Biochemist: The target is a DUF2732 domain-containing protein, with this sequence: MMRNSENRTFLNGREELQRLLVQAKMEERRARALAVSLRLEALASHIYKTGMCGEDAAELLCHEAARYERESQELH

The starting design is a 75-residue minibinder: MTLEEFIRKYLLPPETADRYLELFKSELAGGNPSVLVDNFEAAVRWNAEDPEFIESARSVLESLGLEEEWERIIQ

Modelled complex:
């Protein structure tokens, strides 16, 4: 089975696909970092608006951290 | 109320709300508003005993066509 020109074309397409997949992965990681930033600001806003005491705020933060830990495990 | 009014009133400080509203709008245009829905779910969780909040959140999600996501949030 001859593959000179077709093989180089196939390999170039695979290389481009791989490059695009890596780029998409980095963009997704960036988007997740922004989502974490948003959640932290929303938590701070909620704590402030409700006048939450430090002990209740710490419990809320730990609870939210546990949710992120579960999400991290599911993404791997 | 509108998504923007809800975010500014309940979810985020005003200056932060403007920065993240564009993220939410982009997600809605793309058809996969996961960050938006996740933040509504968290806010519902934090305000579960505030019926005015809950009704406002429901109304916003329904106006966006996200009724299935709302049902999942409250189960």
């Amino acid at each position: 089975m001859m593959r000179n020109s077709e093989n180089r074309t196939f390999l170039n397409g695979r290389e481009e696909l791989q490059r695009l997949l890596v780029q998409a992965k980095m963009e997704e990681r960036r988007a997740r970092a922004l989502a974490v930033s948003l959640r932290l600001e929303a938590l701070a806003s909620h704590i402030y608006k409700t006048g939450m005491c430090g002990e209740d705020a710490a419990e809320l933060l730990c609870h939210e951290a546990a949710r992120y830990e579960r999400e991290s495990q599911e993404l791997h | 109320m509108t998504l923007e009014e809800f975010i500014r009133k309940y979810l985020l400080p005003p200056e932060t709300a403007d920065r993240y509203l564009e993220l939410f709008k982009s997600e809605l245009a793309g058809g996969n508003p996961s960050v938006l829905v996740d933040n509504f779910e968290a806010a519902v969780r934090w305000n579960a005993e505030d019926p005015e909040f809950i009704e406002s959140a429901r109304s916003v999600l329904e106006s966006l066509g996200l009724e299935e996501e709302w049902e999942r949030i409250i189960q």

How does it sit on the target?

Structural biologist: The structures are computed rather than measured, so every effect on binding is a prediction. The binder lies against a helical surface. Its Leu12, Tyr20 and Phe24 gather around target Leu38, while its Thr16 and Arg19 meet target Glu41. From binder helix 3, Trp46 rests against target Arg39, Ala42, Leu43, His46 and Glu64, with salt bridges nearby.

Biochemist: What does Arg8→Asp + Arg45→Pro do in the first trial?

Structural biologist: It gives a large predicted loss. Binder Arg8, in helix 1, only grazes target Lys49, but Arg45, in helix 3, forms a salt bridge with target Glu64. Proline cannot make that bridge and may distort the helix, though the variant has no reliable pose to confirm this.

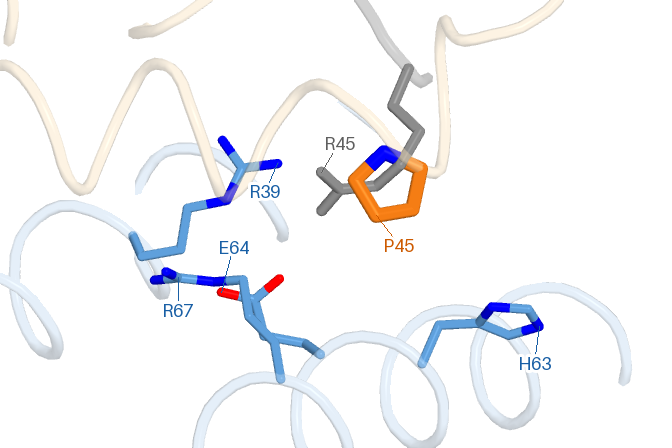
Arg45→Pro near target Arg39, His63, Glu64 and Arg67, with the old side chain gray, the new one orange and target residues blue. These views use one predicted model apiece and draw its polar contacts as dashes; only those that persist from model to model count as bonds in the text.

Biochemist: And Thr16→Ser + Glu41→Gln?

Structural biologist: That ranks worse than the start. Binder Thr16, in helix 2, packs against and hydrogen-bonds to target Glu41, while the binder's own Glu41, in helix 3, pairs with target Arg67. The new contacts are uncertain, but losing a methyl group and a negative charge could loosen both spots.

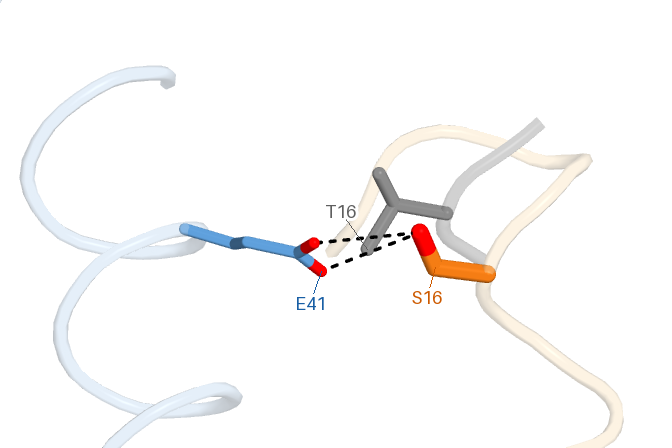
Thr16→Ser beside target Glu41.

Biochemist: How does Tyr10→Gly + Phe24→Val fare?

Structural biologist: Predicted affinity falls sharply, and the binder cannot be placed with confidence. Its Tyr10 only brushes target Lys49, but glycine may destabilize helix 1. In helix 2, valine may be too short to reach target Leu38 as Phe24 does.

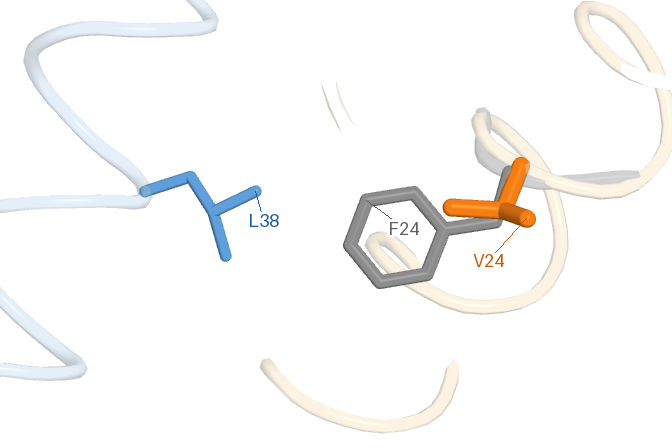
Phe24→Val overlaid on the earlier pose, with target Leu38.

Biochemist: What about Asn39→Lys + Arg45→Tyr?

Structural biologist: It comes out far behind in the prediction. Binder Asn39, in helix 3, touches target Leu38 and hydrogen-bonds to target Arg39. Lysine could be repelled by that arginine, and tyrosine cannot keep the salt bridge to target Glu64. With no dependable pose, either explanation is tentative.

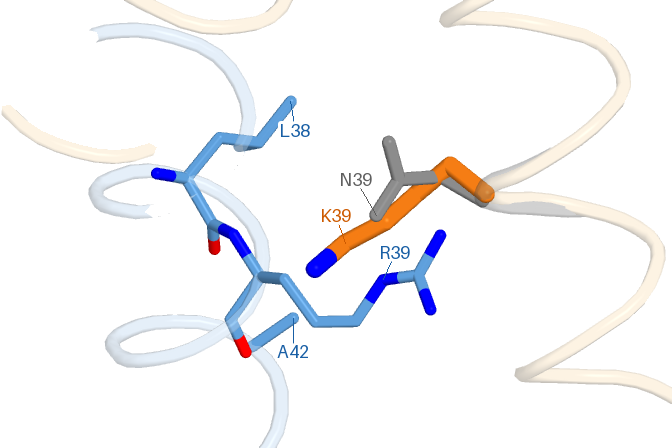
Asn39→Lys overlaid on the earlier pose, with target Leu38, Arg39 and Ala42.

Biochemist: What follows from Leu11→Asp + Tyr20→Thr?

Structural biologist: A large predicted loss, with the placement unresolved. Binder Leu11, in helix 1, skims target Ala42, Ser45 and Lys49. Binder Tyr20, in helix 2, covers target Leu38 and hydrogen-bonds to target Ser37. Threonine probably cannot span that distance, and aspartate puts charge where there was a hydrocarbon.

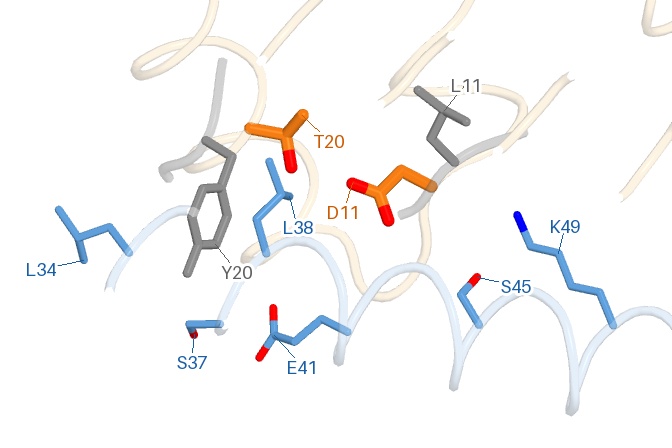
Tyr20→Thr + Leu11→Asp overlaid on the earlier pose, with target Ser37, Leu38, Ser45 and Lys49.

Biochemist: And Asn39→Gln + Glu71→Arg?

Structural biologist: This ranks better and becomes the baseline, the design that further swaps build on. Binder Gln39 only lightly touches target Leu38, Arg39 and Ala42, without asparagine's hydrogen bond, and position 71, in helix 5, has no steady contact either way. Elsewhere, binder Tyr20 trades its bond to target Ser37 for packing on target Leu34. Binder Arg8 and Pro13 gain contacts with target Lys49 and Glu41 respectively, while binder Val35 loses target Ala35. These mixed changes do not clearly explain the gain.

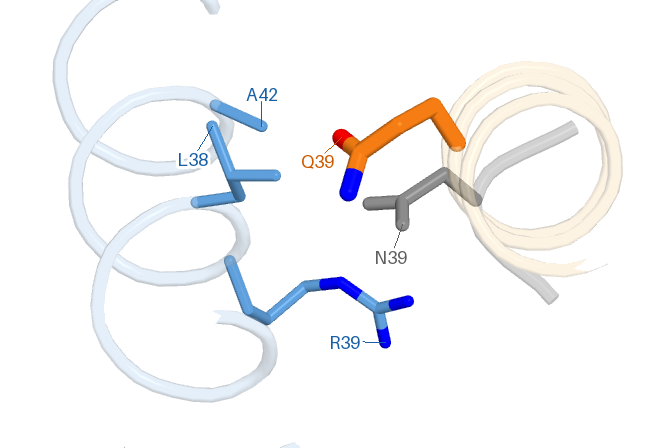
Asn39→Gln beside target Leu38, Arg39 and Ala42.

Biochemist: How does Lys9→Arg + Trp46→Lys compare with that baseline?

Structural biologist: It is predicted to weaken binding greatly, and no clear pose emerges. Binder Lys9, in helix 1, makes a backbone hydrogen bond to target Lys49, which arginine could in principle keep. Lysine at 46, however, seems a poor substitute for tryptophan's broad ring and its hydrogen bond to target Glu64.

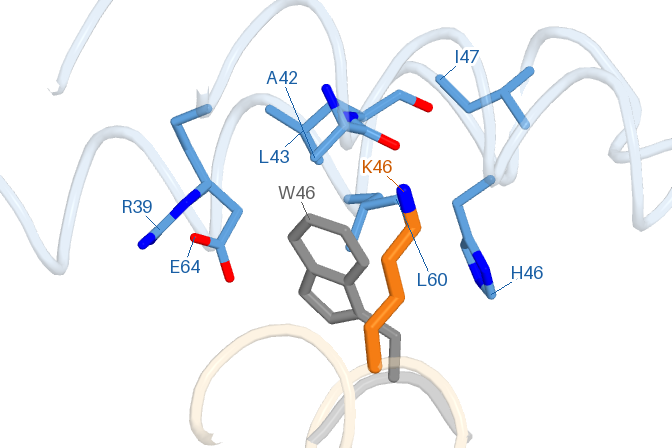
Trp46→Lys overlaid on the earlier pose, with target Arg39, Leu43, His46 and Glu64.

Biochemist: What happens with Leu12→Lys + Glu27→Ile?

Structural biologist: It ranks far worse. Binder Leu12, in the loop after helix 1, nestles against target Leu38, Glu41 and Ala42, whereas Glu27, in helix 2, has no steady partner. The new arrangement is uncertain, but burying a charge on that largely nonpolar patch is probably costly.

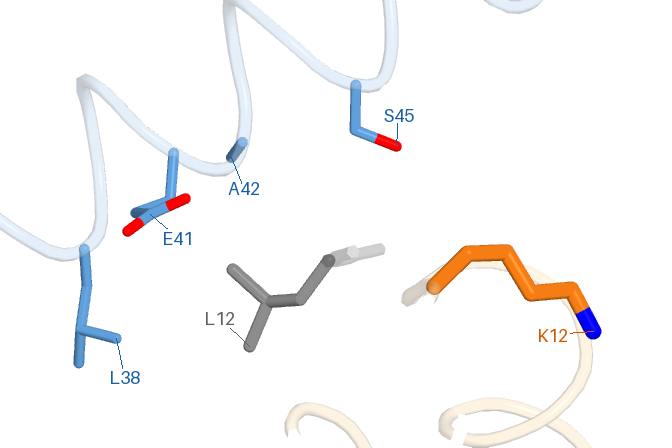
Leu12→Lys overlaid on the earlier pose, with target Leu38, Glu41 and Ala42.

Biochemist: And Asp38→Pro + Arg45→Lys?

Structural biologist: Predicted affinity falls steeply, leaving no trustworthy pose. Binder Asp38 hardly reaches target Arg39 in this baseline, but proline could disturb helix 3. Lysine keeps the charge at 45, yet lacks the flat guanidinium group that may help arginine lie against target Arg67.

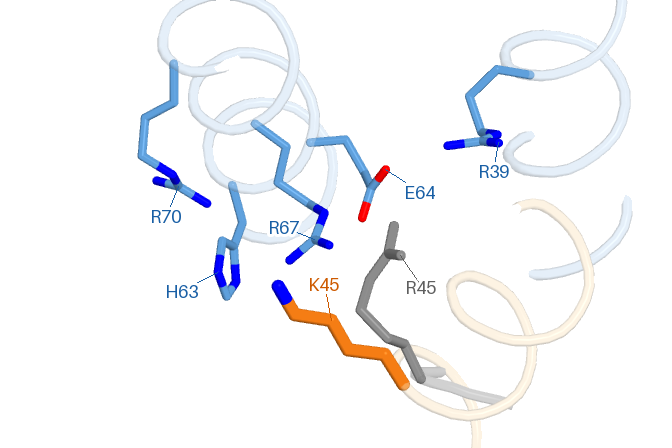
Arg45→Lys overlaid on the earlier pose, with target Arg39, Glu64 and Arg67.

Biochemist: Where does Pro13→Ser + Trp46→Phe land?

Structural biologist: Far behind in the prediction. The binder's loop residue Pro13 rests on target Glu41 and Ser45, while serine makes no lasting contact. Binder Phe46 meets target Leu43, His46 and Leu60, but gives up Arg39, Ala42 and the hydrogen bond to Glu64. The binder shifts and loses its backbone bonds to target Lys49. An aromatic ring alone may not suffice, though the loop swap could also be responsible.

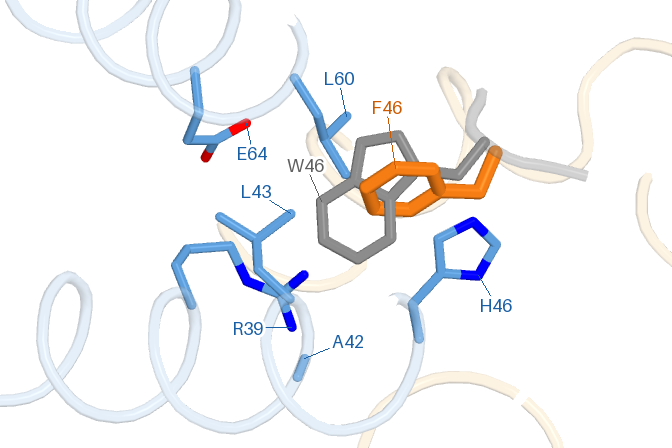
Trp46→Phe among target Arg39, Leu43, His46, Leu60 and Glu64.

Biochemist: What about Tyr20→Ile + Ala42→Lys?

Structural biologist: That is a large predicted loss, with no settled pose. Binder Tyr20 spans target Leu34 and Leu38, which the shorter isoleucine may not manage. Binder Ala42, in helix 3, sits against target Arg39, where lysine would probably add both crowding and repulsion.

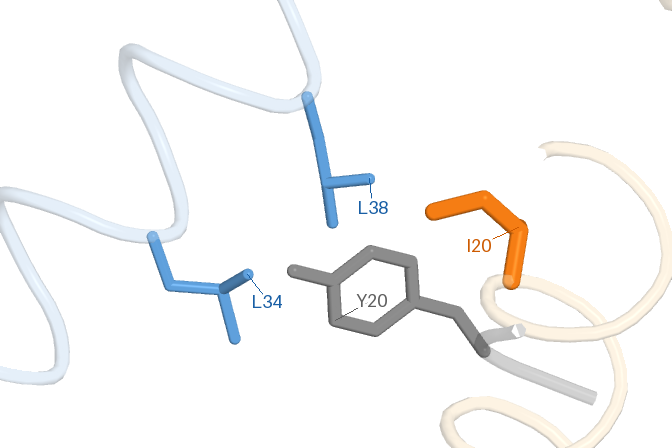
Tyr20→Ile overlaid on the earlier pose, with target Leu34 and Leu38.

Biochemist: How does Leu12→Trp + Gln39→Phe do?

Structural biologist: It ranks far worse. Binder Leu12 fits against target Leu38 and Ala42, and binder Gln39 grazes the same residues. Two bulky rings may overfill that space, although their positions cannot be modelled reliably.

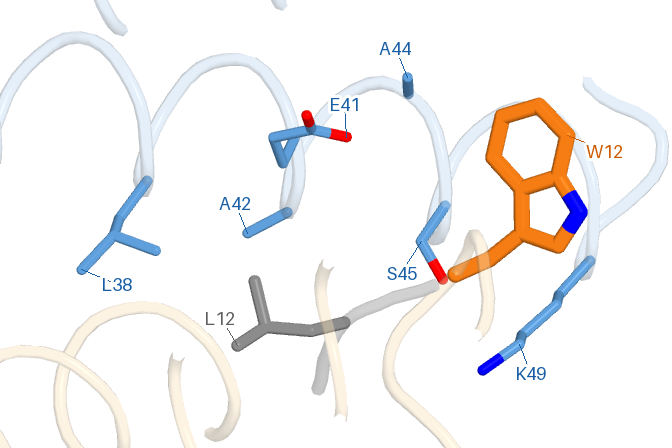
Leu12→Trp overlaid on the earlier pose, with target Leu38, Glu41, Ala42 and Ser45.

Biochemist: And the trial with Thr16→Met + Glu41→Asp?

Structural biologist: It is predicted to weaken binding substantially. Binder Met16 still touches target Glu41 but lacks threonine's hydrogen bond, and binder Asp41 keeps the salt bridge to target Arg67. Other contacts come and go, so the size of the loss is not well explained.

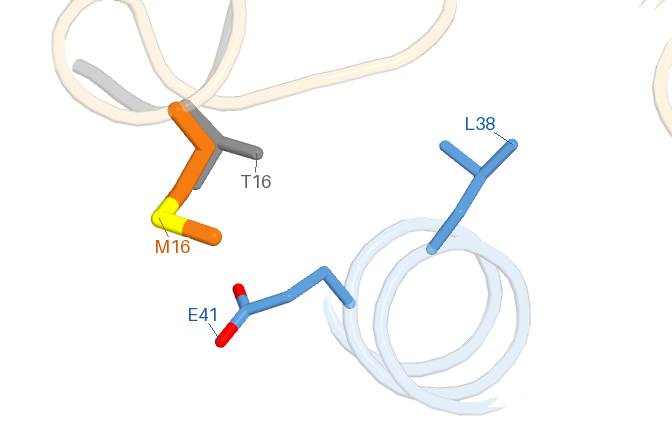
Thr16→Met beside target Leu38 and Glu41.

Biochemist: What does Thr16→Lys + Arg45→Tyr give?

Structural biologist: A large predicted loss. Lysine might seem a natural partner for target Glu41, but no convincing pose supports that pairing. The swaps remove both threonine's hydroxyl and the arginine that bridges to target Glu64, and either could matter.

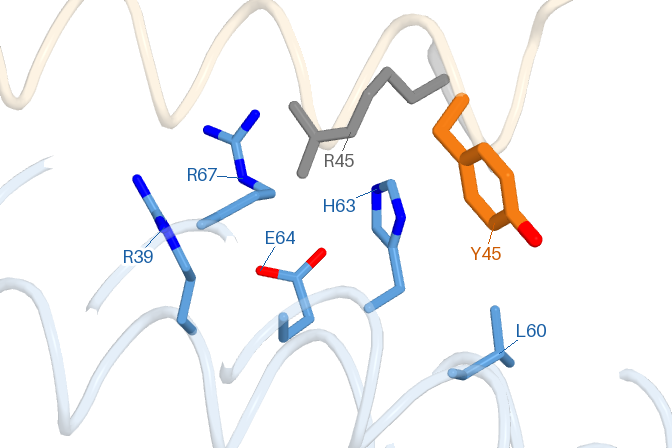
Arg45→Tyr near target Arg39, Glu64 and Arg67.

Biochemist: How about Leu11→Val + Asn47→His?

Structural biologist: It comes out behind in the prediction. The binder shifts, and its Val11 makes a backbone hydrogen bond to target Arg39 in place of leucine's glancing contacts. Binder His47, in helix 3, loses asparagine's faint touch on target His46. The backbone bonds to target Lys49 also go, which may outweigh the new contacts.

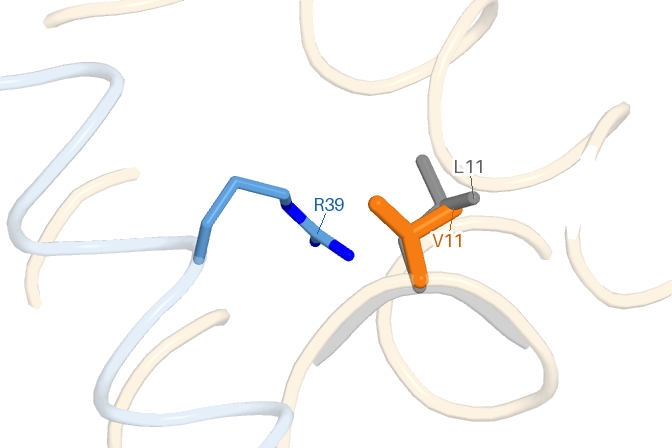
Leu11→Val near target Arg39, with the old binder overlaid on the new pose.

Biochemist: And Thr16→His + Trp46→Asp?

Structural biologist: Predicted affinity falls a long way, and the placement is unclear. Aspartate would strip away tryptophan's packing and put a negative charge near target Glu64. Histidine may also fail to reproduce threonine's hydrogen bond to target Glu41.

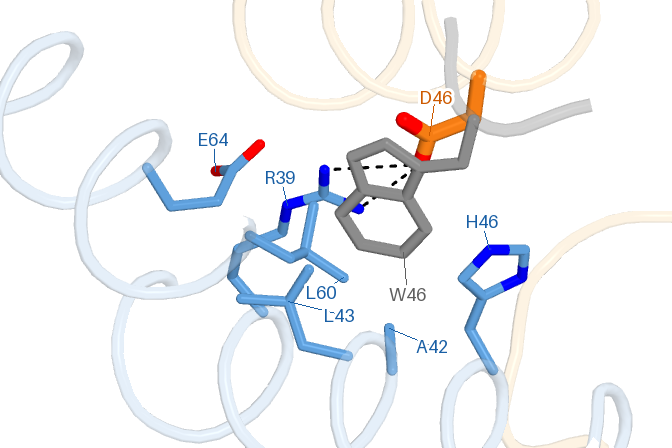
Trp46→Asp among target Arg39, Leu43, His46 and Glu64.

Biochemist: What happens with Phe24→Leu + Ile74→Arg?

Structural biologist: Predicted affinity rises, and both swaps join the baseline. By this point binder Phe24 has no steady target contact, whereas Leu24 packs against target Leu38. Nearby, binder Tyr20 regains its hydrogen bond to target Ser37 and adds packing there and on target Glu41, although binder Arg8 and Pro13 lose contacts. Leucine may let helix 2 settle more snugly. Position 74, in helix 5, has no steady contact before or after, but its contribution cannot be separated out.

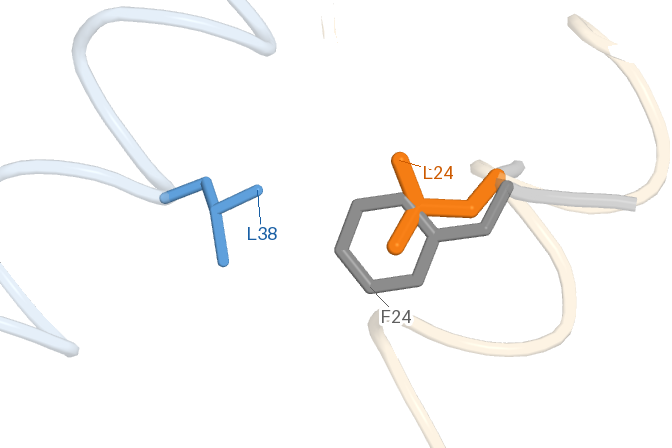
Phe24→Leu beside target Leu38, with the old binder overlaid on the new pose.

Biochemist: How does Leu11→Ser + Glu27→Ser compare?

Structural biologist: It ranks far worse, without a reliable pose. Binder Leu11 now lies against target Ala42 and makes a backbone hydrogen bond to target Ser45, while binder Glu27 just brushes target Ala31 and Leu34. Serine would offer less nonpolar surface at 11 and might make both helices less stable.

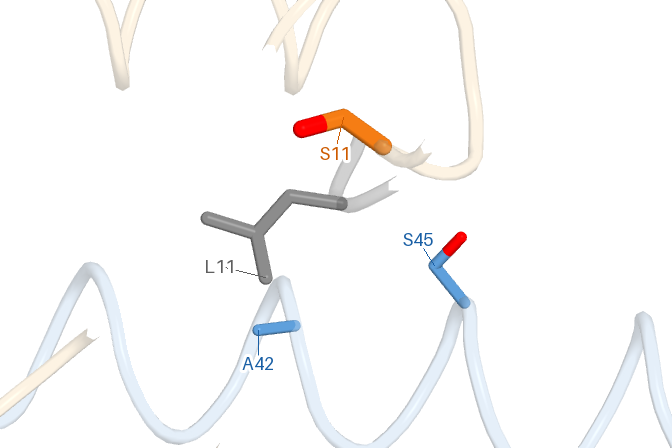
Leu11→Ser overlaid on the earlier pose, with target Ala42 and Ser45.

Biochemist: And Val35→Arg + Asp38→Leu?

Structural biologist: The predicted loss is large. Binder Val35, in helix 3, fits against target Ala31, Leu34 and Ala35, a nonpolar patch probably ill suited to a long, charged side chain. Binder Asp38 has a backbone hydrogen bond to target Arg39, and leucine removes a potentially helpful negative charge there. The variant's own contacts remain uncertain.

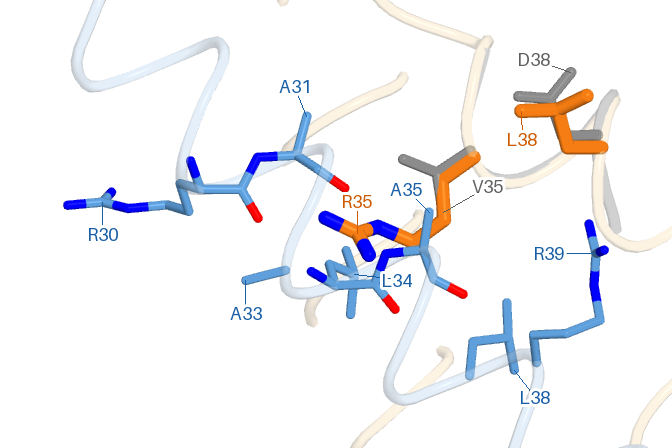
Val35→Arg + Asp38→Leu overlaid on the earlier pose, with target Ala31, Leu34, Ala35 and Arg39.

Biochemist: Which design is best overall?

Structural biologist: The one carrying Phe24→Leu + Asn39→Gln + Glu71→Arg + Ile74→Arg, which comes out far ahead of the start in the prediction and has a confidently modelled interface. Its sequence is: MTLEEFIRKYLLPPETADRYLELLKSELAGGNPSVLVDQFEAAVRWNAEDPEFIESARSVLESLGLEEEWRRIRQ

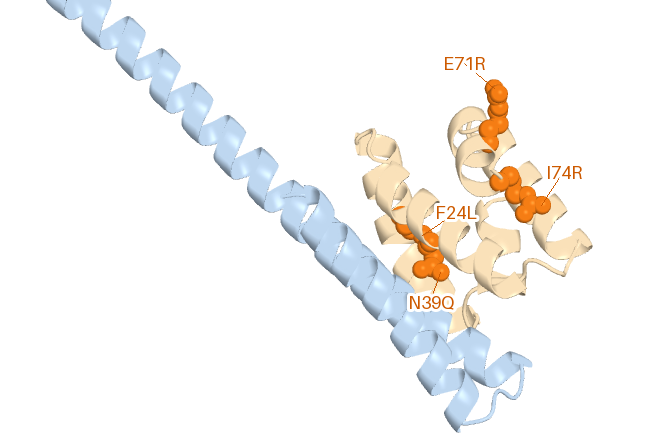
The final complex, with the target pale blue, the binder pale orange and side chains that differ from the start as orange spheres.

Biochemist: So what does this target want from a binder?

Structural biologist: The swaps come in pairs, so preferences at single positions are inferences. The predictions favor closely fitted nonpolar side chains along target Ala31, Leu34, Ala35, Leu38 and Ala42. The binder supplies leucines at 11, 12 and 24, valine at 35, and a tyrosine at 20 that also hydrogen-bonds to target Ser37. At binder position 46 they favor tryptophan, which combines broad packing with a hydrogen bond to target Glu64.

Polar partners surround that core. Binder Thr16 and Arg19 meet target Glu41, binder Glu41 pairs with target Arg67, and binder Arg45 bridges to target Glu64 despite the positive charges nearby. Target Arg39 takes a small alanine at binder position 42 and, in the final model, a hydrogen bond from binder Gln39. Backbone bonds tie the end of binder helix 1 to target Lys49.

The predictions disfavor designs that put charge on the nonpolar patch, lysine beside target Arg39, proline in helix 3, bulky rings at binder positions 12 and 39 together, or smaller residues in place of binder Tyr20 and Trp46.